The starting design is an 81-residue helical minibinder modelled against a bacterial stress-response A/B barrel domain-containing protein.

Target sequence: MIRHIVMVKLPQEIRAEAVEAIEAGMAPLPGKLSEIKYMDVGANISSSPKAHDLAIVLDFEDEAGLGVFAADPDHKEVVSYIRSRAESISIVDYVL

Starting design: SEEEKEYEELKNKLYYYFSLDIMYDPDFTAEKHDEKFEKMVEKFLKENPELANSPIFKEIAKEMRKMQKEELEEMEKEAKQ

Predicted complex (target, then binder):
């Protein structure tokens, strides 16, 4: 099992709108992709200057499942949205 | 078929390995793609030397280079709108 974690930092001006858009884009993916074994998308509640604005947590059985997710057209649309707007994107993948 | 399953599994693993920078690094542009892709292939083959002469790997890598470059070009075109 592999856990894929993405943390996104967004400009203040678009933060609420962007968090909602990312949540909406991710929400249908578990119903479409059986490779997603777990998904959680959470908005930050911390006031710390070190905090990012949103976390995406996904579990896959293996690297091949992550590859199916990465190649999915609906997921790619969410990636494009994030990539064009984020101030910072951080990832970590680890074995459960 | 079993061969089709093995091909798809390898393709998806390689897609994961090669797509992280395209997904999350804005400096991974269409212009820089061929150079960066070759470096990713070199790194991967250092860790997986048995694939260096694999026709299947070479075909998958060739297809991914083309596909990822087209995706980057499309994303950059949309960002200019």
């Amino acid at each position: 099992m592999i856990r894929h974690i993405v943390m996104v930092k967004l400009p203040q001006e678009i933060r609420a709108e962007a968090v909602e858009a990312i949540e909406a884009g991710m929400a249908p993916l578990p119903g479409k992709l059986s490779e997603i074994k777990y998904m959680d998308v959470g908005a930050n509640i911390s006031s710390s200057p070190k905090a990012h604005d949103l976390a995406i947590v996904l579990d896959f059985e293996d690297e091949a499942g992550l590859g199916v997710f990465a190649a999915d057209p609906d997921h790619k649309e969410v990636v494009s949205y994030i990539r064009s707007r984020a101030e910072s994107i951080s990832i970590v993948d680890y074995v459960l | 078929s079993e061969e089709e399953k093995e091909y798809e599994e390898l393709k998806n693993k390689l897609y994961y390995y090669f797509s992280l920078d395209i997904m999350y690094d804005p400096d991974f542009t269409a212009e820089k793609h061929d150079e960066k892709f070759e470096k990713m292939v070199e790194k991967f083959l250092k860790e997986n030397p048995e694939l260096a002469n694999s026709p299947i790997f070479k075909e998958i890598a060739k297809e991914m280079r083309k596909m990822q470059k087209e995706e980057l070009e499309e994303m950059e075109k949309e960002a200019k709108q």

The binder's first helix lies along the target's helical stretch from Glu63 to Ala71, with binder Tyr16 and Tyr24 reaching the neighbouring strands. The following loop offers backbone hydrogen bonds to target Arg83, and the third helix rests against target Lys76, Ser80 and Arg83.

Every structure here, and every gain, loss or tie, is calculated rather than measured. Each step changes the template, meaning the best binder so far.

## Positions 23 and 26

What comes of glutamate in place of Met23 and leucine in place of Pro26? Predicted binding is about the same, so the template stays. On the first helix, glutamate keeps methionine's contact with target Val79 but loses Ala70. In the loop, leucine settles against target Arg83 and Ile89, where proline only grazed Arg83. The effects may cancel.

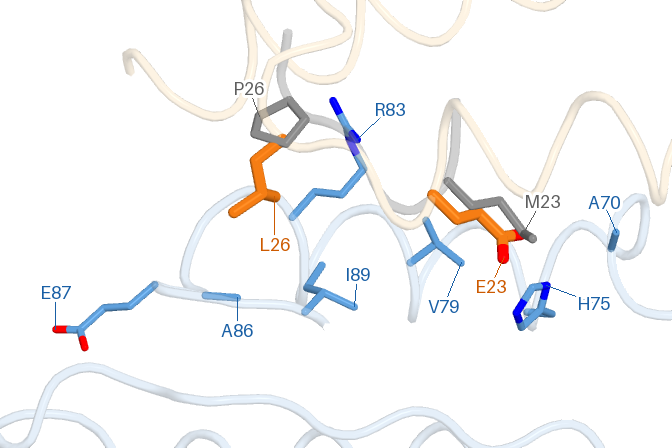
Glutamate at 23 and leucine at 26 near target Val79, Arg83 and Ile89, with old side chains gray, new ones orange and target residues blue. Throughout, dashed lines are the polar contacts of just the one model drawn; only those that persist from model to model count as bonds in the text.

## Positions 26 and 28

How does the loop take lysine in place of Pro26 and valine in place of Phe28? The design is predicted to bind better and becomes the template. Lysine reaches target Ala86 and hydrogen-bonds to its backbone, while valine preserves the backbone bond to target Arg83. Binder Leu20 also gains contact with target Ile91. Neither change can be credited alone.

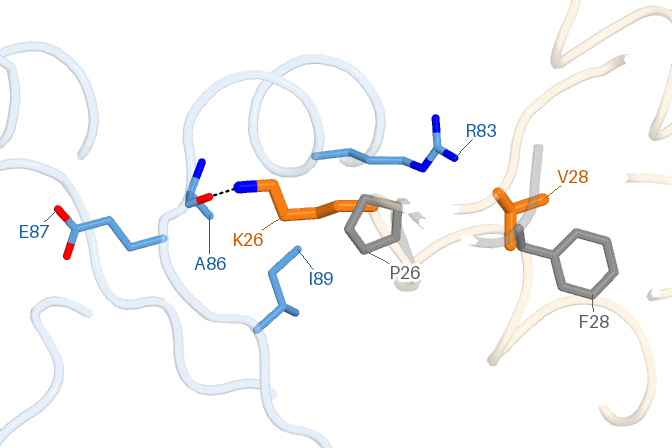
Lysine at 26 and valine at 28, with target Arg83 and Ala86.

## Positions 12 and 13

What about isoleucine in place of Asn12 and methionine in place of Lys13? The pair comes out far behind in the prediction and is dropped. In the template, these first-helix residues together cover target Glu63, Ala64, Gly67 and Val68. The variant cannot be placed reliably, so contacts offer no explanation.

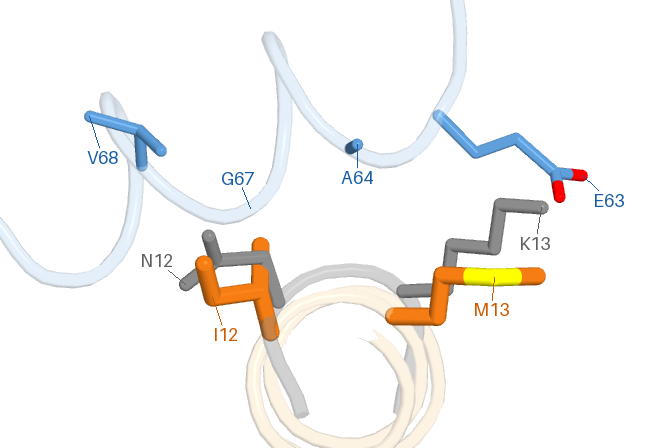
Isoleucine at 12 and methionine at 13, with target Glu63, Ala64, Gly67 and Val68.

## Positions 9 and 12

How do leucine in place of Glu9 and threonine in place of Asn12 fare? They are predicted to impair binding severely and are discarded. Glu9 only brushed target Ala64, whereas Asn12 sat against the target helix. Threonine, like isoleucine, branches close to the backbone and may fit poorly there, but the variant's position is too uncertain to tell.

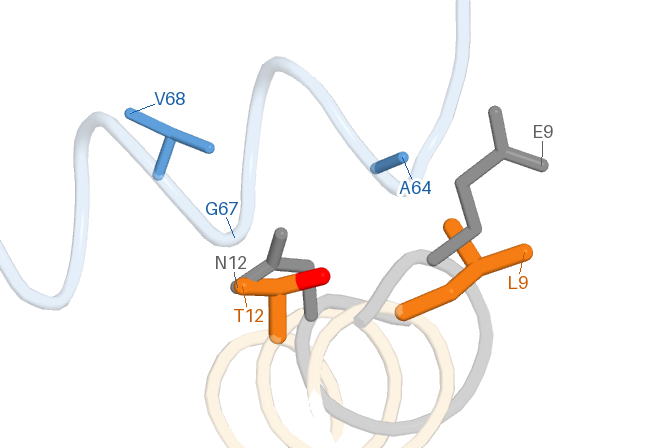
Leucine at 9 and threonine at 12, with target Ala64, Gly67 and Val68.

## Position 25

What does tyrosine in place of Asp25 do in the loop? It is predicted to bind worse, so aspartate stays. Both make the same backbone hydrogen bond to target Arg83, and the ring finds no new partner. The contacts leave this loss unexplained.

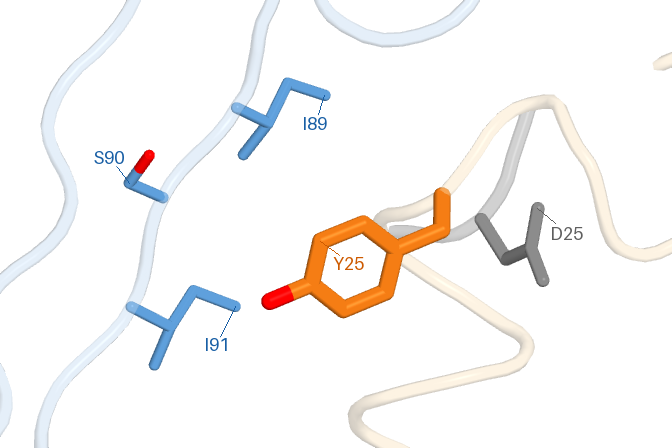
Tyrosine at 25, with target Ile89, Ser90 and Ile91.

## Positions 12 and 15

What happens with threonine in place of Asn12 and glutamine in place of Tyr15? The design comes out behind in the prediction and is set aside. Tyr15 lay against target Ala70 and Ala71 and hydrogen-bonded to Lys76, but the variant has no dependable placement to compare. Asn12 is a common thread in the uncertain models, though it never changes alone.

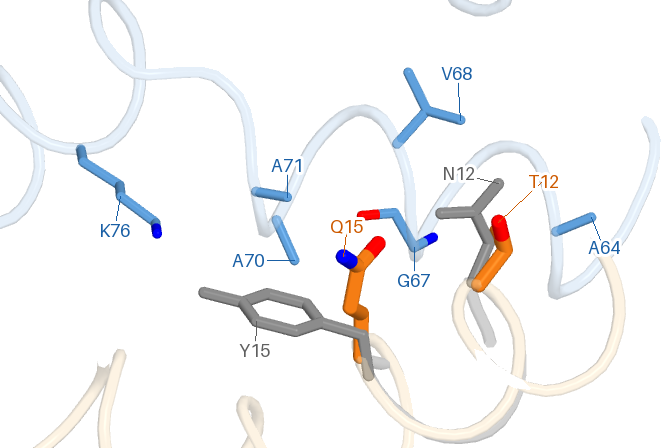
Threonine at 12 and glutamine at 15, with target Ala64, Val68, Ala71 and Lys76.

## Position 71

How does the third helix respond to tryptophan in place of Glu71? This change is predicted to improve binding and joins the template. Glutamate touched only target Lys76, forming a salt bridge. Tryptophan spreads across target Lys76, Val79, Ser80 and Arg83. Covering valine and the carbon chains of lysine and arginine probably outweighs an exposed charge pair.

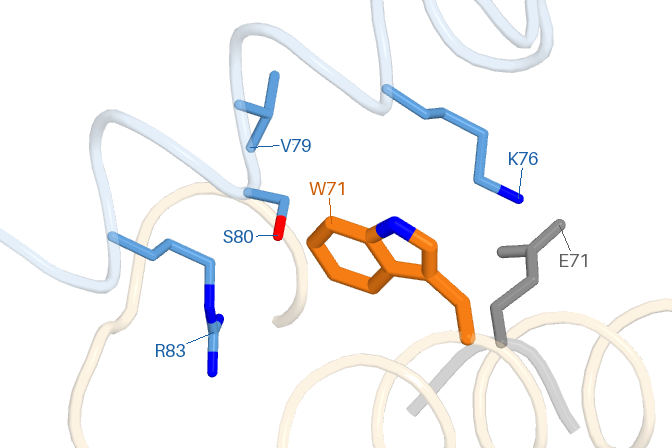
Tryptophan at 71, with target Lys76, Val79, Ser80 and Arg83.

## Position 20

What follows from phenylalanine in place of Leu20 on the first helix? The design comes out ahead in the prediction and is the new template. Leucine touched target Ile91, while the ring nestles among target His4, Leu66, Phe69 and Ala70. Filling this largely nonpolar pocket seems worth the contacts that binder Lys13 and Met23 lose with target Glu63 and Ala70, respectively.

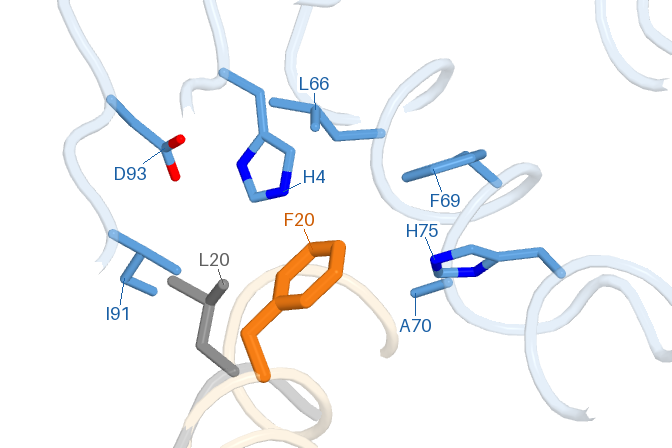
Phenylalanine at 20, with target His4, Leu66, Phe69 and Ala70.

## Position 71 again

What is the effect of aspartate in place of Trp71? Predicted binding is far worse, and tryptophan remains. Aspartate forms a salt bridge with target Lys76 but gives up Val79, Ser80 and Arg83, and binder Met75 also loses target Arg83. Charge pairing appears a poor substitute for broad coverage.

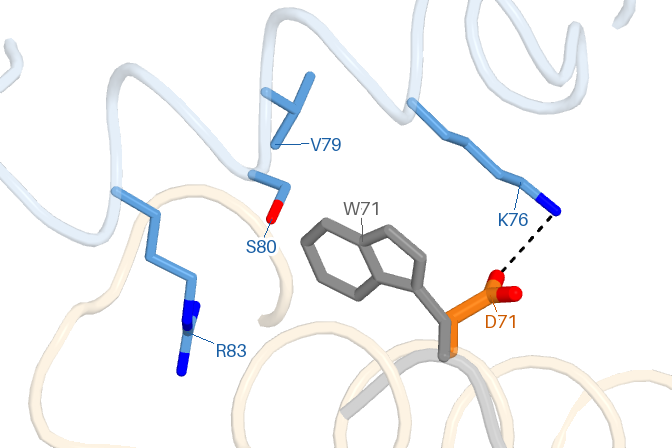
Aspartate at 71, with target Lys76, Val79, Ser80 and Arg83.

## Position 17

Does arginine in place of Tyr17 matter? The prediction is essentially level, and the template stands. Tyrosine had no lasting target contact, while arginine reaches from the first helix to form a salt bridge with target Glu63. Water competes for such charges, which may explain the lack of benefit.

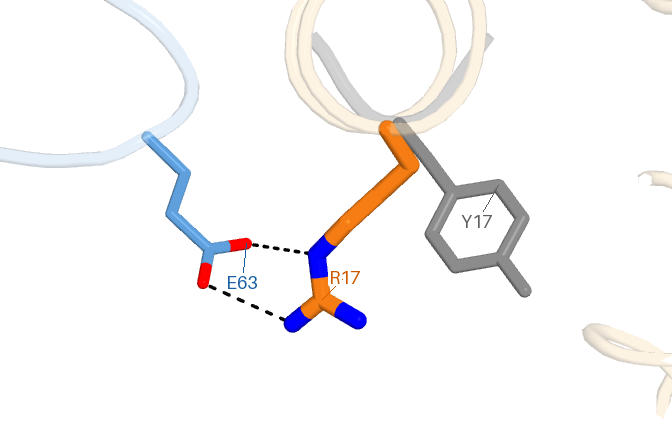
Arginine at 17, with target Glu63.

## Position 16

What does proline in place of Tyr16 bring? It is predicted to impair binding and is not kept. Tyrosine lay against target Glu63, Leu66 and Asp93, hydrogen-bonding to Asp93. Proline touches only target Leu66 and Gly67, and neighbouring contacts shift. The lost reach probably matters, and proline may also strain the helix, since it cannot donate a backbone hydrogen bond.

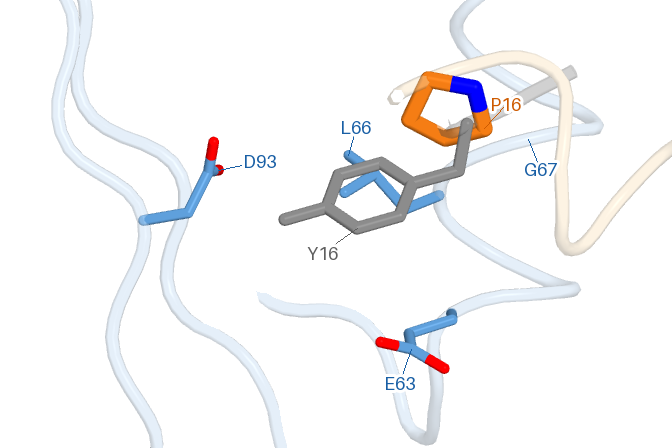
Proline at 16, with target Glu63, Leu66, Gly67 and Asp93.

## Positions 23 and 75

Where do leucine in place of Met23 and phenylalanine in place of Met75 lead? They come out about even in the prediction and are not adopted. Leucine adds target Ala70 to methionine's contacts. On the third helix, phenylalanine covers target Lys76, Val79, Ser80 and Arg83, but binder Trp71 loses the last three. The two rings seem to compete for one surface.

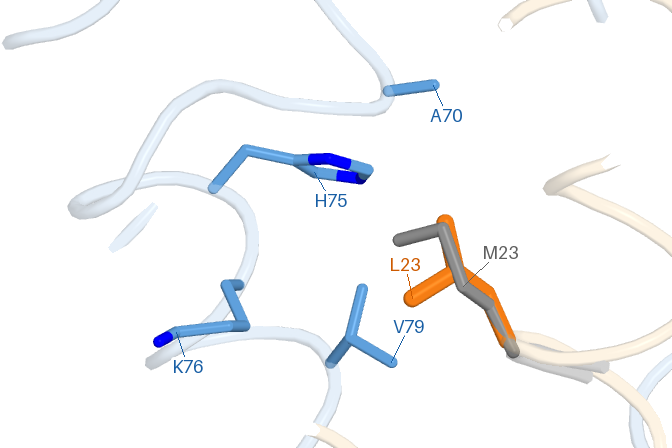
Leucine at 23, with target Ala70, Lys76 and Val79.

## Position 20 again

How does tyrosine in place of Phe20 compare? Predicted binding hardly moves, so phenylalanine stays. Tyrosine keeps target His4, Leu66 and Ala70, loses Phe69, and hydrogen-bonds to the backbone of Leu66 and Ala70. Those bonds may only repay the cost of burying a hydroxyl group.

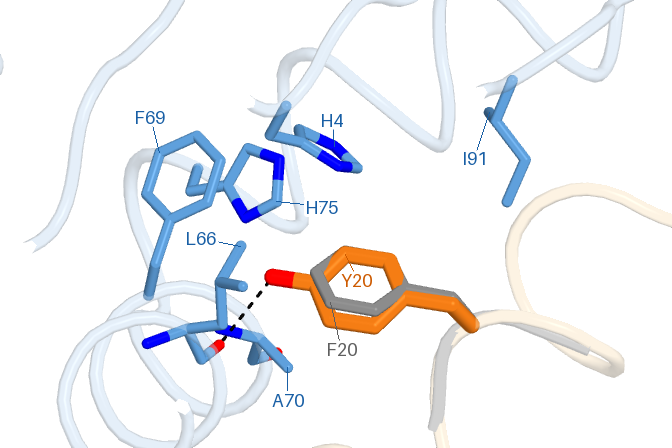
Tyrosine at 20, with target His4, Leu66, Phe69 and Ala70.

## Position 15

What results from threonine in place of Tyr15? The prediction is roughly a tie, leaving the template as it is. Tyrosine by now touches target Gly67 and Ala71, and the shorter threonine keeps only Gly67. The ring apparently contributes little in this template.

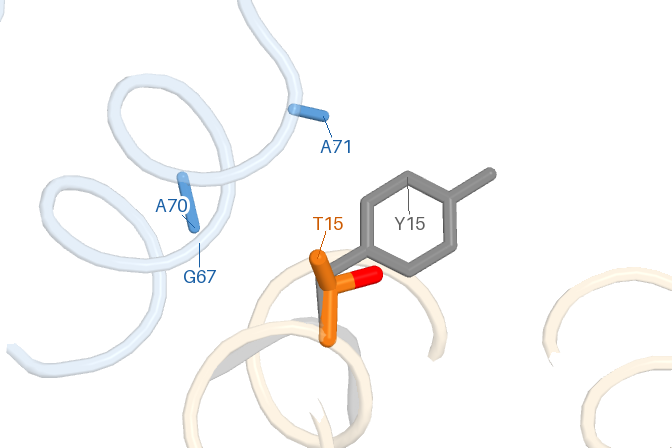
Threonine at 15, with target Gly67 and Ala71.

## Back to position 71

What about glutamate in place of Trp71, restoring the starting residue? It comes out far behind in the prediction and is dropped. The salt bridge to target Lys76 returns, but contacts with Val79, Ser80 and Arg83 vanish. Glutamate is longer than aspartate yet fares similarly, suggesting that the missing ring is what counts.

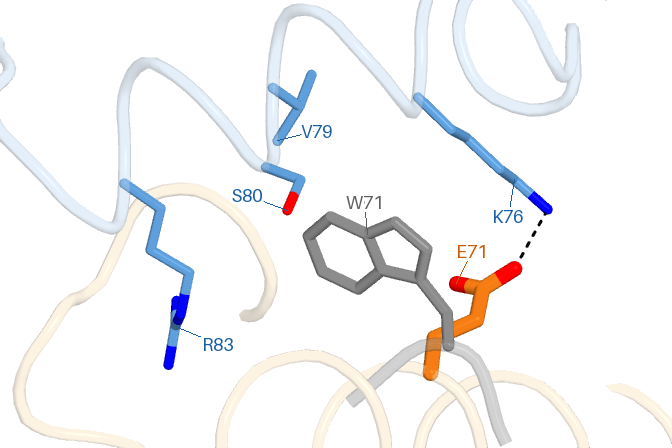
Glutamate at 71, with target Lys76, Val79, Ser80 and Arg83.

## Positions 23 and 67

What do leucine in place of Met23 and glutamate in place of Met67 do together? The design is predicted to bind better, and both enter the template. Leucine keeps target Val79 and the backbone bond to Arg83 while adding Ala70 and Lys76. On the third helix, Met67 only skimmed target Lys76, and glutamate has no stable partner. Binder Tyr24 regains its hydrogen bond to target His4, while binder Lys26 loses its bond to target Ala86. Leucine's wider coverage may help, but it is never tested alone.

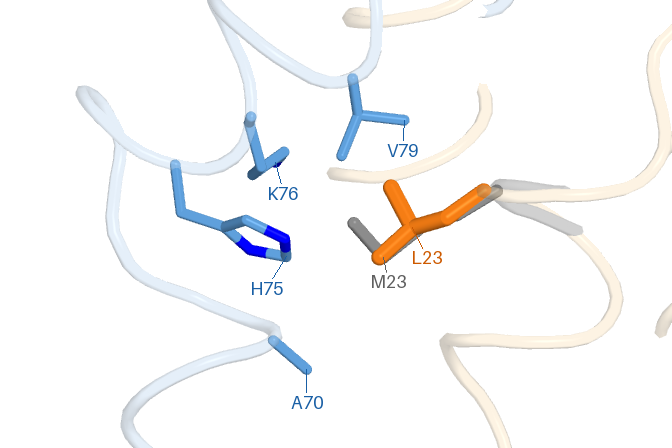
Leucine at 23, with target Ala70, Lys76 and Val79.

## Positions 12 and 20

How do lysine in place of Asn12 and leucine in place of Phe20 turn out? They are predicted to impair binding sharply and are discarded. Lysine keeps asparagine's contacts with target Ala64 and Val68. Leucine leaves the pocket of target His4, Leu66, Phe69 and Ala70, touching only Ile91. The vacated pocket is the likelier cause, given the earlier comparison of leucine and phenylalanine.

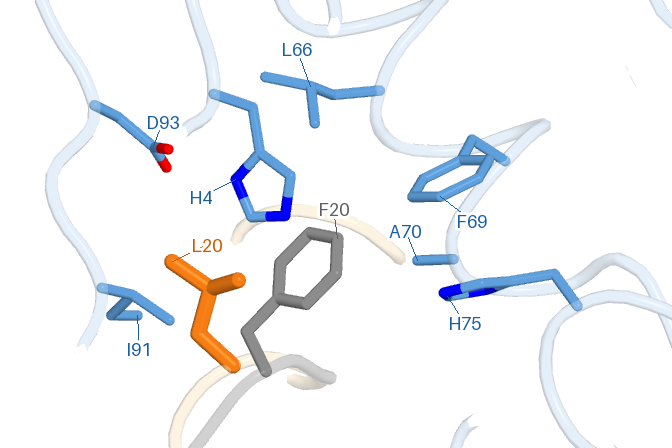
Leucine at 20, with target His4, Leu66, Phe69, Ala70 and Ile91.

## Positions 17 and 43

What comes of arginine in place of Tyr17 and, on the second helix, glutamine in place of Lys43? Predicted binding is much the same, and neither is kept. Neither position holds a target contact before or after, and arginine's earlier salt bridge to target Glu63 does not recur.

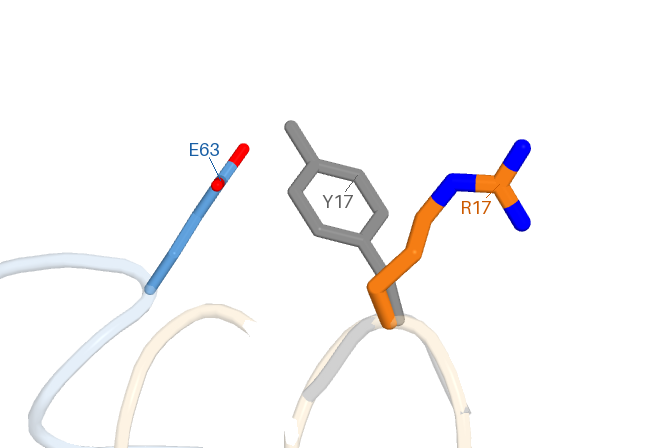
Arginine at 17, with target Glu63.

## What this target wants

The best design carries Phe20, Leu23, Lys26, Val28, Glu67 and Trp71. It is predicted to bind far better than the start, with a confidently modelled interface.

Final design: SEEEKEYEELKNKLYYYFSFDILYDKDVTAEKHDEKFEKMVEKFLKENPELANSPIFKEIAKEMRKEQKEWLEEMEKEAKQ

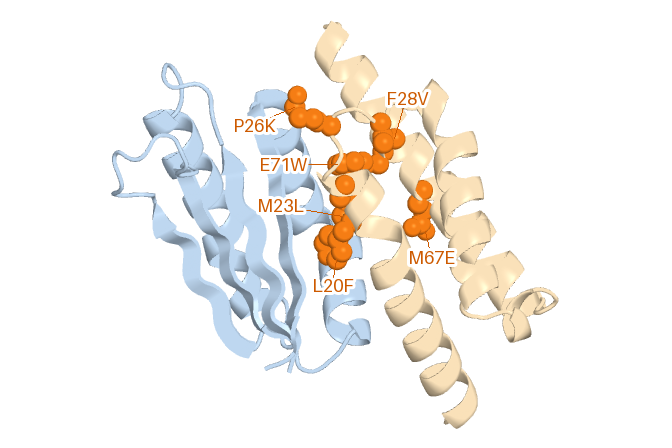
The final complex, with the target pale blue, the binder pale orange and side chains that differ from the start as orange spheres.

The predictions most clearly favor two aromatic binder residues: phenylalanine or tyrosine at 20, among target His4, Leu66 and Ala70, and tryptophan at 71, across target Lys76, Val79, Ser80 and Arg83. Around them, the best model has binder Tyr16 bonding to target Asp93, Tyr24 bonding to target His4, and nonpolar Leu23 against target Val79. The binder backbone at 22, 23, 25 and 28 holds target Arg83.

The predictions argue against acidic residues at binder position 71, leucine at 20, proline at 16 and tyrosine at 25. Binder Asn12 is best left alone, though that evidence comes only from paired changes. An extra salt bridge from 17 brings no predicted gain, nor does the pair that adds a ring at 75. Overall, they favor covering new nonpolar surface over adding exposed charge pairs.